The target was an XVIPCD domain-containing X-Tfes protein from Stenotrophomonas, possibly represented here by a single domain. Its binding site was largely helical, with a short stretch of loop, and mixed nonpolar side chains with polar and charged ones. The binder was a nanobody of 113 residues, numbered sequentially rather than by an antibody scheme. All structures and binding changes described here were computed predictions, not experimental observations.

Target sequence: MMDQVSRGVASLDAAHGRTPDETSERMCGSLFCLAKENGLSRVDHVLLSQANEQGHAGTNVFVVQGDPSDPAHLRASMPTAVAAQTPVSESMEQAQQISQSQQQVAVQEQSQVQEQQAVVQRMG

Starting nanobody: QVQLQESGGGLVQPGGSLRLSCAASGTIYGFLSAGWYRQAPGKERELVASIGIFGNTNYAESVEGRFTISRDNVKNTLYLQMNSLKPEDTAMYYCRDLVFDSWGQGTQVTVSS

Co-folded model of the target and the binder:
């Protein structure tokens, strides 16, 4: 996933005449965390928002799983300024906490199934 | 929370080679931005080589062309390949995770005839 995110960020840098720097690394961390928070298993595209009446072009940044033109694609966004400013360490700590919480939920669900099976056996 | 352990140091003759390794534990994402530093007796610790999230590398001028930094994130390991070693390379070498600002305990490299 991080390899896909970094390629997408590098592509955005190139499209805007930039070489990757510390801000680009912060973007990588933030977008990796965003993808994990929103249940993406891969990042196929990294895109900036288009201009509209409520905001200028590039106000938000998106991570996308699937073809953006496909109605079934998954995507998530965050403010570009926040993504650019959040330290990589903070983003990676949050991503690790998300993974730990997902593991705890899975363990808890397994325990509840075992308890329900034990109750059914007593009733039977 | 990241714990780093260096290995591969030792005594070597001038012109010889060593490969340093740094194993990371306490993380599931491996090395993203990391570096090797060294400290000779009576001197300040200095950057030797670094590698960033994009795979970009930087080297101290004194080691460029002789040392190569690399990583294997399947093994959660950072490497420093040191070729054409000189007595001036004698130092304690430290691995650093630049994302979490964590240091290893160091491994001694001694280049002596």
């Amino acid at each position: 996933m991080m390899d896909q995110v970094s390629r997408g960020v590098a592509s955005l840098d190139a499209a805007h005449g930039r070489t990757p720097d510390e801000t680009s690394e912060r973007m990588c961390g933030s977008l990796f965390c965003l993808a994990k928070e929103n249940g993406l298993s891969r990042v196929d595209h990294v895109l900036l928002s288009q201009a509209n009446e409520q905001g200028h072009a590039g106000t938000n940044v998106f991570v996308v799983q699937g073809d953006p033109s496909d109605p079934a694609h998954l995507r998530a966004s965050m403010p570009t300024a926040v993504a650019a400013q959040t330290p990589v360490s903070e983003s990676m700590e949050q991503a690790q906490q998300i993974s730990q919480s997902q593991q705890q939920v899975a363990v808890q669900e397994q325990s509840q199934v075992q308890e329900q099976q034990a109750v059914v056996q007593r009733m039977g | 929370q990241v714990q780093l352990q260096e290995s591969g140091g030792g005594l070597v003759q001038p012109g010889g080679s060593l490969r340093l390794s740094c194993a990371a534990s306490g993380t599931i994402y491996g090395f993203l931005s990391a570096g090797w530093y060294r400290q000779a007796p009576g001197k300040e610790r200095e950057l030797v080589a670094s590698i960033g999230i994009f795979g970009n590398t930087n080297y101290a001028e004194s080691v460029e062309g002789r040392f190569t930094i690399s990583r294997d994130n399947v093994k959660n390991t950072l490497y420093l390949q040191m070729n054409s070693l000189k007595p001036e390379d004698t130092a304690m070498y430290y691995c650093r995770d630049l994302v979490f600002d964590s240091w290893g305990q160091g491994t001694q490299v001694t280049v002596s005839s």

The starting design used all three binding loops. In CDR1, Tyr29 lay against target Phe32, Met92, Ala95 and Gln96, while Leu32 met target Met2 and Met92. In CDR2, Ile53 and Phe54 covered the area around target Glu25 and Cys28. In CDR3, Val99 and Phe100 rested near target Ser89. A script chose the replacements, always building on the best design so far.

## Mutant 1

With proline in place of Ser33 (CDR1), methionine in place of Ile53 and serine in place of Val99, the nanobody greatly underperformed the starting design in silico. No reliable pose emerged. Ile53 had packed against target Met2, Glu25, Cys28 and Val88, and Val99 against target Val88 and Ser89. Serine offers less nonpolar surface and proline restricts the backbone, but their effects could not be separated.

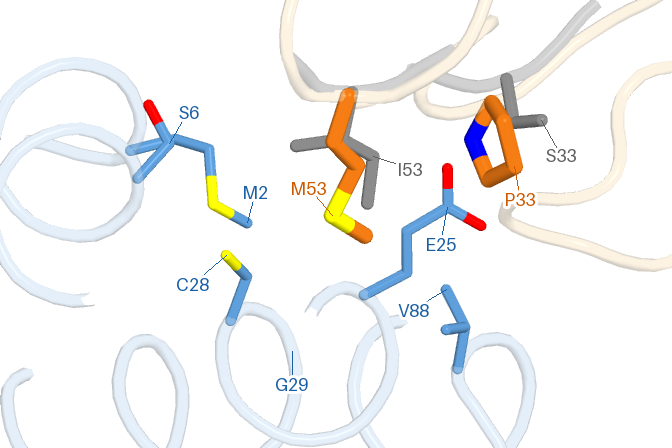
Met53 and Pro33 near target Met2, Glu25, Cys28 and Val88, with old side chains gray, new ones orange and target residues blue. The close-ups each come from a single predicted structure, whose polar contacts are dashed; the description keeps to bonds found in a majority of the models.

## Mutant 2

Glycine in place of Tyr29 and tyrosine in place of Phe54 gave a mutant that underperformed by a wide margin in silico. Its placement was uncertain. Glycine removed a ring and the hydrogen bonds to target Ser99 and the Ala95 backbone. Tyrosine brought a hydroxyl into a partly nonpolar patch including target Val9, Ala10 and Pro20. Either could have been costly.

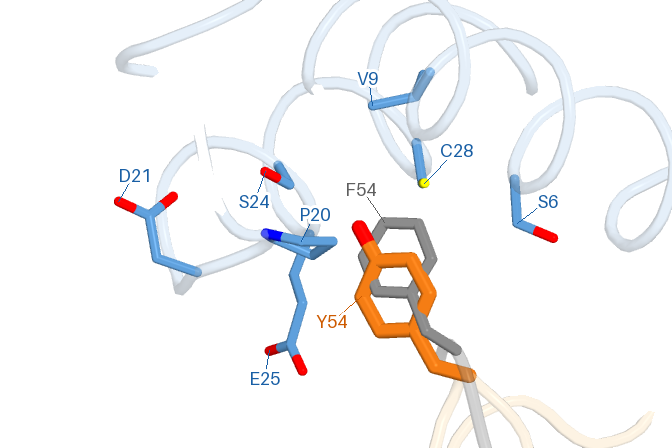
Tyrosine in place of Phe54, beside target Val9, Pro20 and Cys28.

## Mutant 3

Glutamine in place of Ile28 (CDR1) and threonine in place of Gly52 (CDR2) outperformed the starting design in silico, and both were kept. Gln28 grazed target Gln96 and Ser99, where isoleucine had brushed only Ser99. Position 52 stayed at the fringe of target Glu25. An amide may suit this polar edge, though such light contacts explained little.

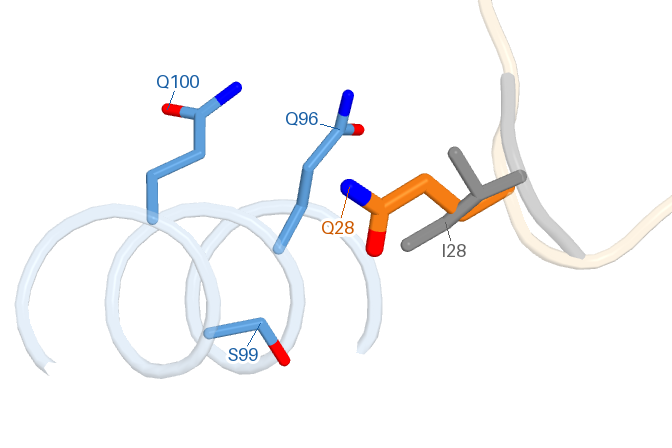
Glutamine in place of Ile28, near target Gln96, Ser99 and Gln100.

## Mutant 4

This mutant carried phenylalanine in place of Tyr29, valine in place of Leu32 and tyrosine in place of Ile53. In silico it underperformed mutant 3 severely and could not be placed with confidence. Position 29 lost its hydroxyl, a shorter side chain faced target Met2 and Met92, and a bulky ring occupied position 53. Poorer fit at any of these sites was plausible.

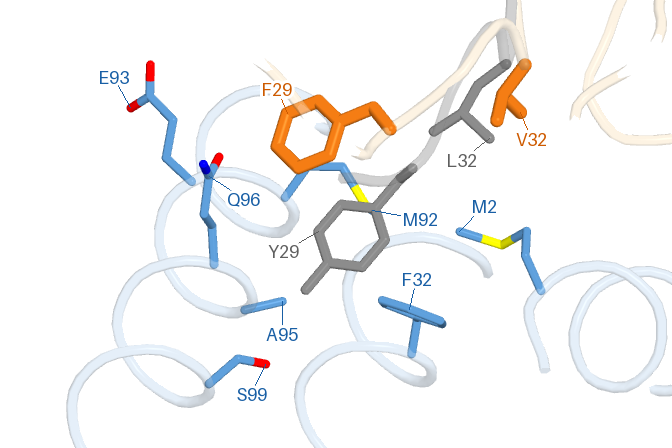
Phe29 and Val32 laid onto the earlier pose, near target Met2, Phe32 and Met92.

## Mutant 5

Lysine in place of Leu32, together with threonine in place of Phe54, heavily underperformed in silico. The pose was unresolved. Lysine put a charge where leucine had met two target methionines, and threonine was probably too small to span the phenyl ring's patch from target Ser6 to Cys28.

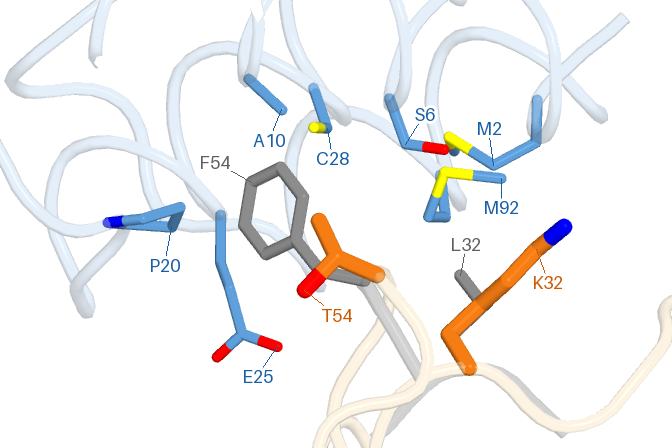
Thr54 and Lys32 laid onto the earlier pose, near target Met2, Pro20, Cys28 and Met92.

## Mutant 6

Asparagine in place of Gln28, leucine in place of Phe54 and histidine in place of Phe100 led to marked underperformance in silico. No dependable complex was predicted. Phe100 had by then been lying against target Ser89 and Glu93, and histidine offered a smaller, more polar ring. The other replacements also reduced side-chain size, leaving the cause open.

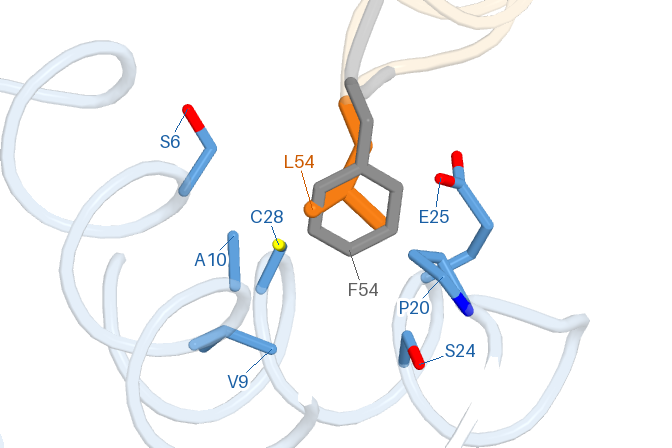
Leucine in place of Phe54, among target Val9, Ala10, Ser24 and Cys28.

## Mutant 7

Phenylalanine in place of Gln28 was paired with leucine in place of Phe54, and the pair underperformed in silico. Phe28 packed against target Phe32 and Gln96, and Phe100 reached target Met92. Leu54 retained target Ala10, Ser24, Glu25 and Cys28, adding a backbone hydrogen bond to Glu25, but lost Ser6, Val9 and Pro20. The narrower coverage may have outweighed the gains.

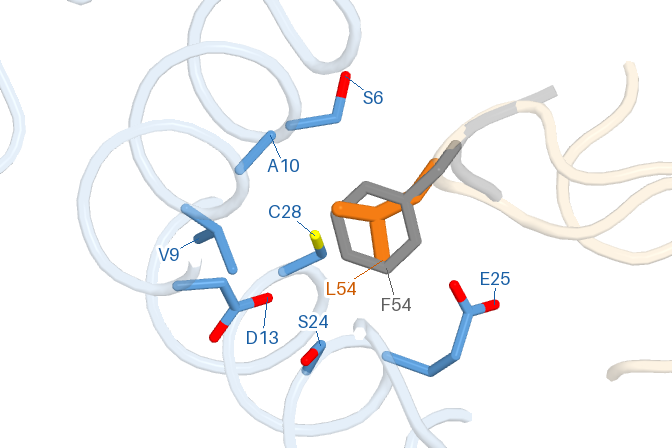
Leucine in place of Phe54, with target Ser6, Val9, Ala10 and Glu25.

## Mutant 8

The best design so far next received phenylalanine in place of Leu32, aspartate in place of Thr52 and leucine in place of Phe100. The result underperformed in silico. The new ring at 32 extended to target Glu25, Cys28 and Val88, but Asp52 set a negative charge beside Glu25, and Leu100 only skimmed target Glu93. Hydrogen bonds from Tyr29 to target Ala95 and from Ile53 to Glu25 disappeared, although Asn73 gained one to target Asp3. Repulsion and lost contacts probably offset the added packing.

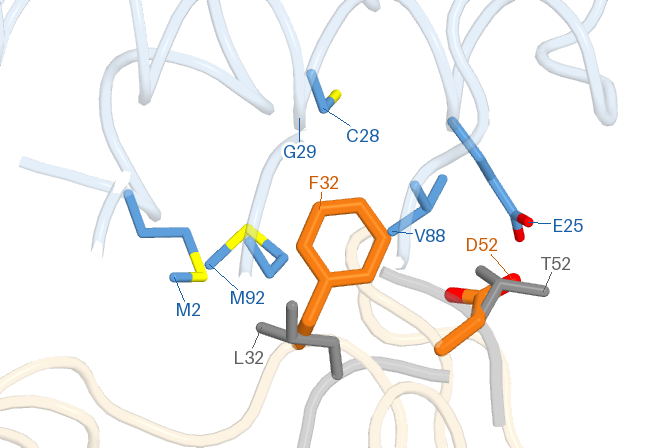
Phe32 and Asp52 near target Met2, Glu25, Val88 and Met92.

## Mutant 9

With leucine in place of Gly26 (CDR1) and tyrosine in place of both Val99 and Phe100, the nanobody underperformed badly in silico. It had no trustworthy pose. Gly26 had sat at the margin of target Gln96, and the CDR3 pair against target Val88, Ser89 and Glu93. Lost glycine flexibility or poorly accommodated hydroxyls might have been responsible.

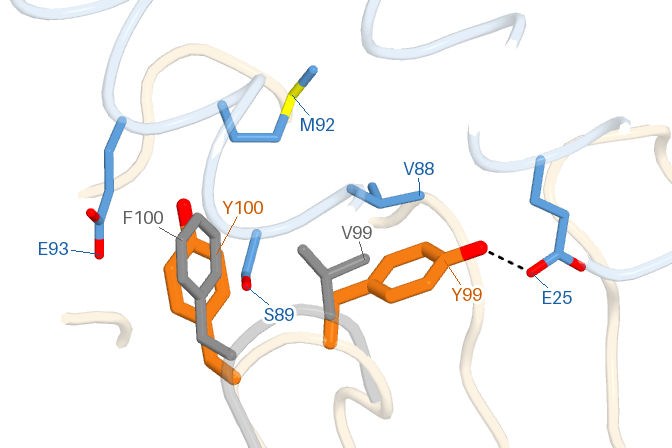
Tyr99 and Tyr100 near target Val88, Ser89 and Glu93.

## Mutant 10

Methionine in place of Leu32 and glutamate in place of Ser33 underperformed by a large margin in silico. The binding geometry was uncertain. Methionine preserved nonpolar character opposite target Met2 and Met92, whereas glutamate placed an acid where serine had brushed target Glu25. Charge repulsion was a reasonable, though unisolated, explanation.

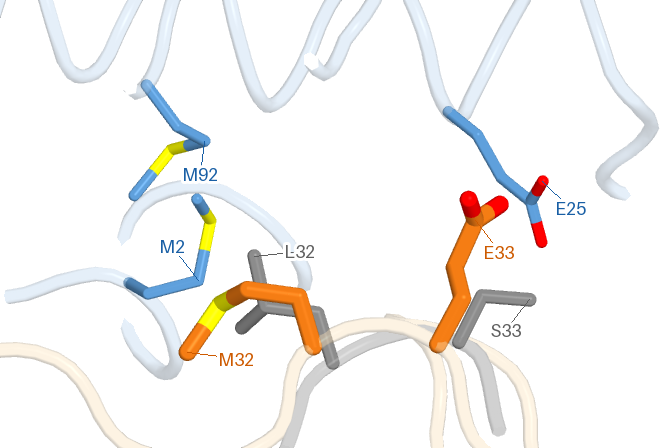
Met32 and Glu33 beside target Met2, Glu25 and Met92.

## Mutant 11

Histidine in place of Thr27, alanine in place of Gly30 (both CDR1) and arginine in place of Leu98 (CDR3) outperformed mutant 3 in silico. All were carried forward. None of the old residues had touched the target steadily, nor did Ala30 or Arg98. His27, however, packed against target Met92 and Gln96. The Gln28 backbone gained a hydrogen bond to Gln96, while Tyr29 lost its bond to target Ala95. Wider CDR1 coverage of this helix may have helped.

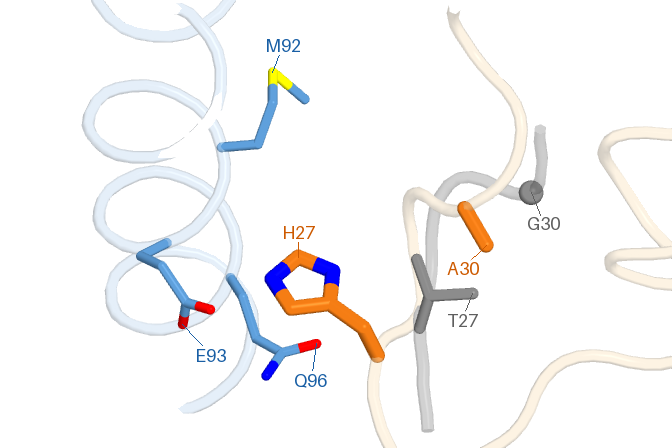
His27 and Ala30, shown with target Met92, Glu93 and Gln96.

## Mutant 12

Glycine in place of Ser33, leucine in place of Ile53 and phenylalanine in place of Val99 together outperformed mutant 11 in silico, becoming the best design so far. Gly33 made no steady contact. Leu53 gave up target Met2 and Val88 but kept Cys28 and its backbone bond to Glu25. Phe99 traded target Ser89 for Glu25 while retaining Val88, and His27 reached target Glu93. Arg98 now formed a salt bridge with Glu25, a plausible source of the predicted gain.

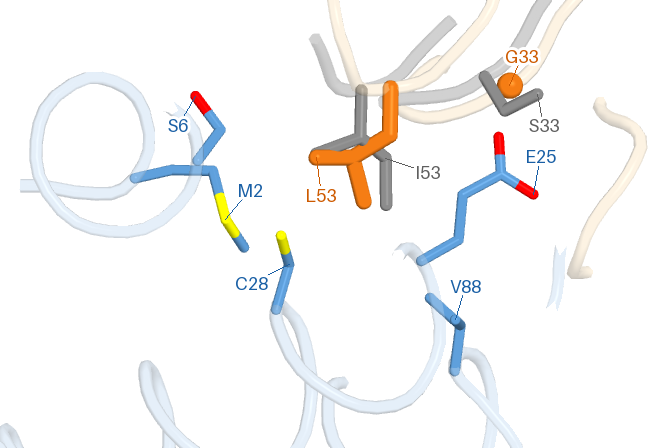
Leu53 and Gly33 near target Met2, Glu25, Cys28 and Val88.

## Mutant 13

Given tryptophan in place of Tyr29 and methionine in place of Phe99, the nanobody outperformed mutant 12 in silico, and both replacements were retained. Trp29 lacked tyrosine's hydrogen bond to target Ser99, but preserved its packing and extended to target Lys36. Met99 touched the same residues as phenylalanine, and His27 gained a hydrogen bond to the target Met92 backbone. The larger ring probably covered this patch more fully.

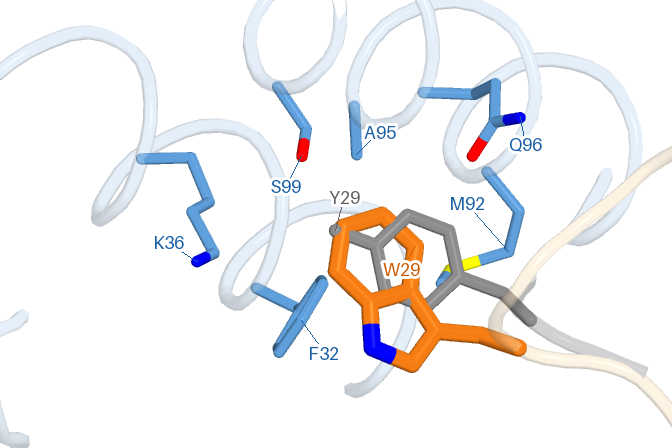
Tryptophan in place of Tyr29, among target Phe32, Lys36, Met92 and Gln96.

## Mutant 14

Glutamine in place of Gly26 and threonine in place of Phe54 drastically underperformed mutant 13 in silico. No convincing pose was found. As in mutant 5, threonine could hardly have matched the ring's reach across target Ala10, Pro20 and Cys28, though losing glycine beside target Gln96 may also have mattered.

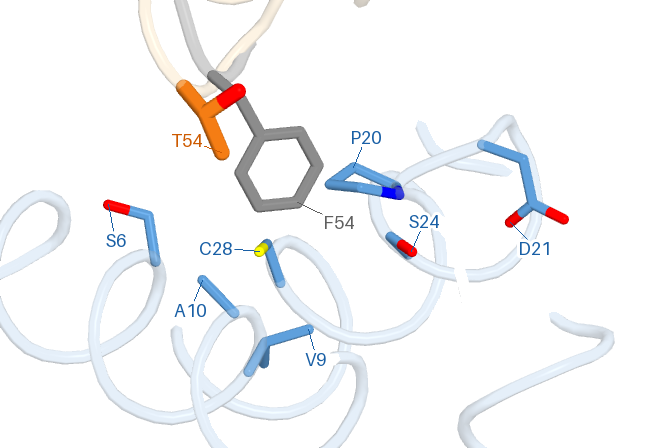
Threonine in place of Phe54, near target Ser6, Ala10, Pro20 and Cys28.

## Mutant 15

A mutant with valine in place of Leu53 and tyrosine in place of Phe54 underperformed steeply in silico. Its orientation remained undefined. Valine shortened the side chain against target Glu25 and Cys28, and tyrosine again added a hydroxyl that the neighboring patch may not have accommodated.

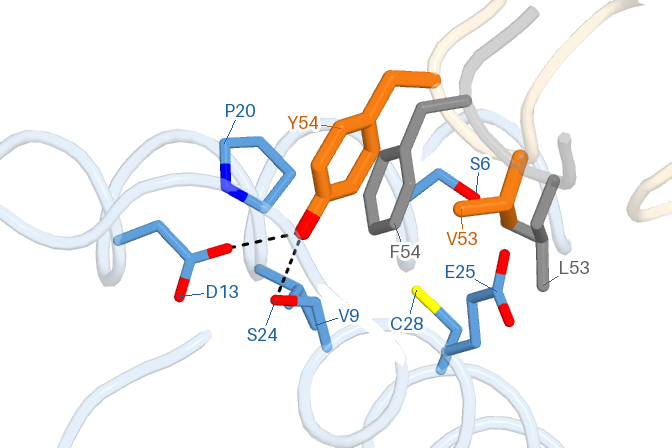
Tyr54 and Val53 near target Ser6, Pro20, Glu25 and Cys28.

## Mutant 16

Arginine in place of Thr52 and glycine in place of Phe54 produced severe underperformance in silico. The complex could not be modelled reliably. Arginine could in principle pair with target Glu25, but glycine removed the whole side chain that had packed from target Ser6 to Cys28, probably the greater loss.

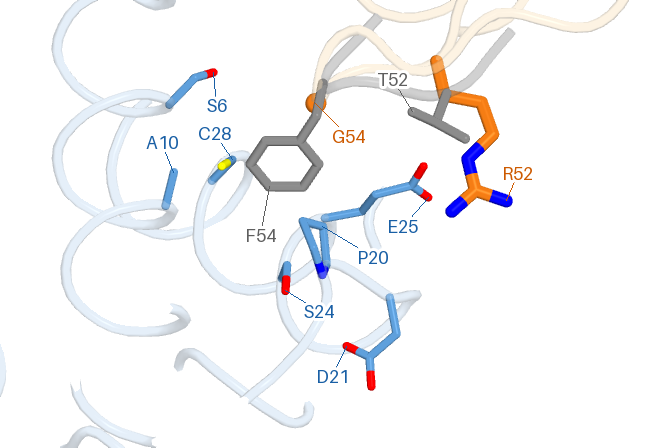
Gly54 and Arg52 near target Ala10, Pro20, Glu25 and Cys28.

## Mutant 17

With serine in place of Gly26, isoleucine in place of Leu53 and proline in place of Phe100, the design greatly underperformed in silico. It lacked a credible pose. Isoleucine had served at 53 earlier, so suspicion fell more on the loss of Gly26 or on proline, which stiffened CDR3 and removed the ring against target Ser89 and Glu93.

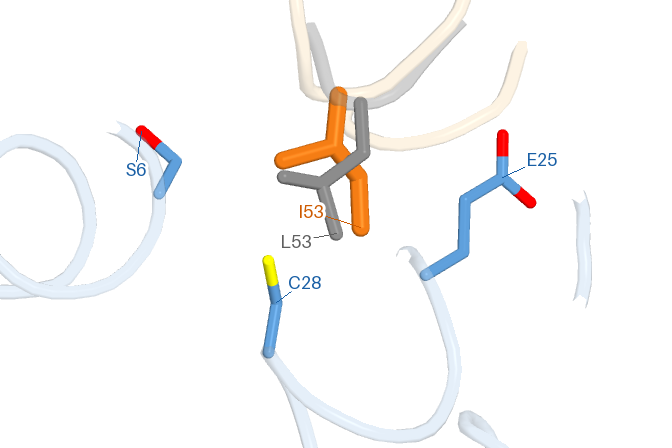
Isoleucine in place of Leu53, beside target Ser6, Glu25 and Cys28.

## Mutant 18

Phenylalanine in place of Trp29 and arginine in place of Leu32 underperformed by a wide margin in silico. No firm placement emerged. The smaller ring offered less surface to target Phe32 and Lys36, while arginine, like lysine before it, brought a charge to target Met2 and Met92. Both could have contributed.

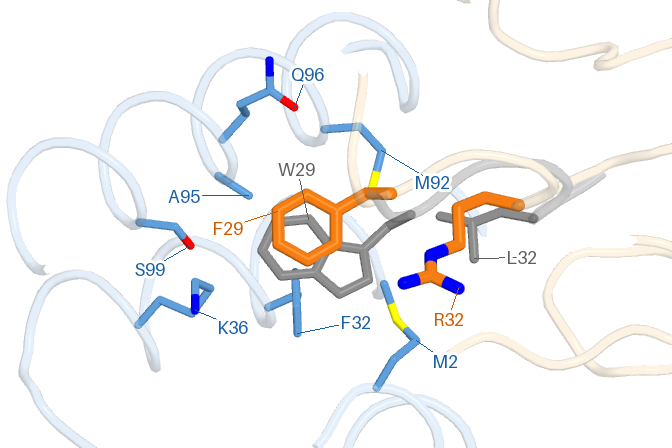
Phe29 and Arg32 near target Met2, Phe32, Lys36 and Met92.

## Mutant 19

Tyrosine in place of Trp29, combined with arginine in place of Thr52, underperformed in silico. Tyr29 regained the hydrogen bond to target Ser99 but lost target Lys36. Arg52 formed a salt bridge with target Glu25, yet that residue lost its bridge to Arg98, its bond to the Leu53 backbone and its packing with Met99. The new arginine apparently displaced existing interactions.

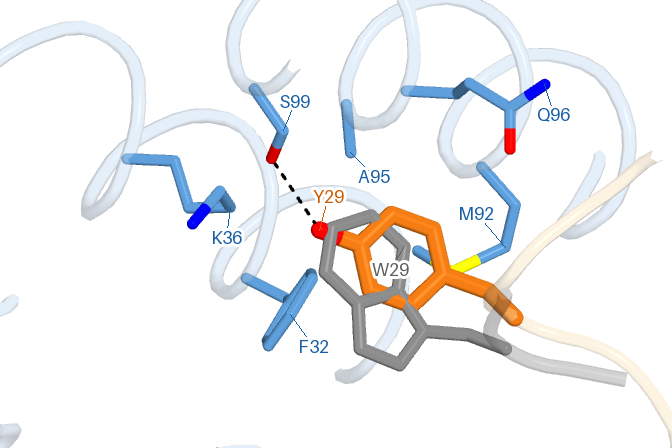
Tyrosine in place of Trp29, among target Phe32, Lys36, Gln96 and Ser99.

## What the predictions favored

Mutant 13 was the best design overall. It far outperformed the starting nanobody in silico, with a confidently predicted interface, and combined the replacements of mutants 3, 11, 12 and 13.

Final nanobody: QVQLQESGGGLVQPGGSLRLSCAASGHQWAFLGAGWYRQAPGKERELVASITLFGNTNYAESVEGRFTISRDNVKNTLYLQMNSLKPEDTAMYYCRDRMFDSWGQGTQVTVSS

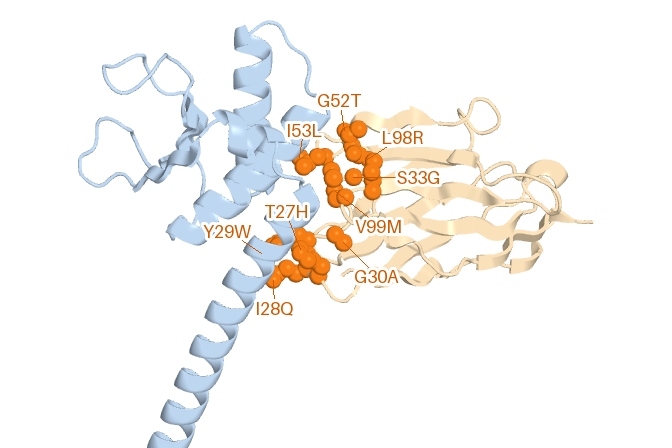
The final complex, with the target pale blue, the nanobody pale orange and side chains that differ from the start as orange spheres.

Because replacements always came in groups, individual preferences remained inferences. In CDR1, the predictions favored a large aromatic at 29, with tryptophan covering target Phe32, Lys36, Met92, Ala95 and Gln96. Histidine at 27 adjoined it on the same helix, and leucine at 32 met target Met2 and Met92.

In CDR2, they favored leucine or isoleucine at 53, its backbone bonded to target Glu25, and phenylalanine at 54 across target Ala10, Pro20 and Cys28. In CDR3, they favored arginine at 98 to pair with Glu25, a nonpolar residue such as methionine at 99 against target Val88, and phenylalanine at 100 against target Ser89 and Glu93.

The predictions argued against acids near target Glu25, a competing arginine at 52 and charges at 32. Every mutant that replaced Gly26, Leu32, Phe54 or Phe100 underperformed in silico, so those residues appeared best left in place.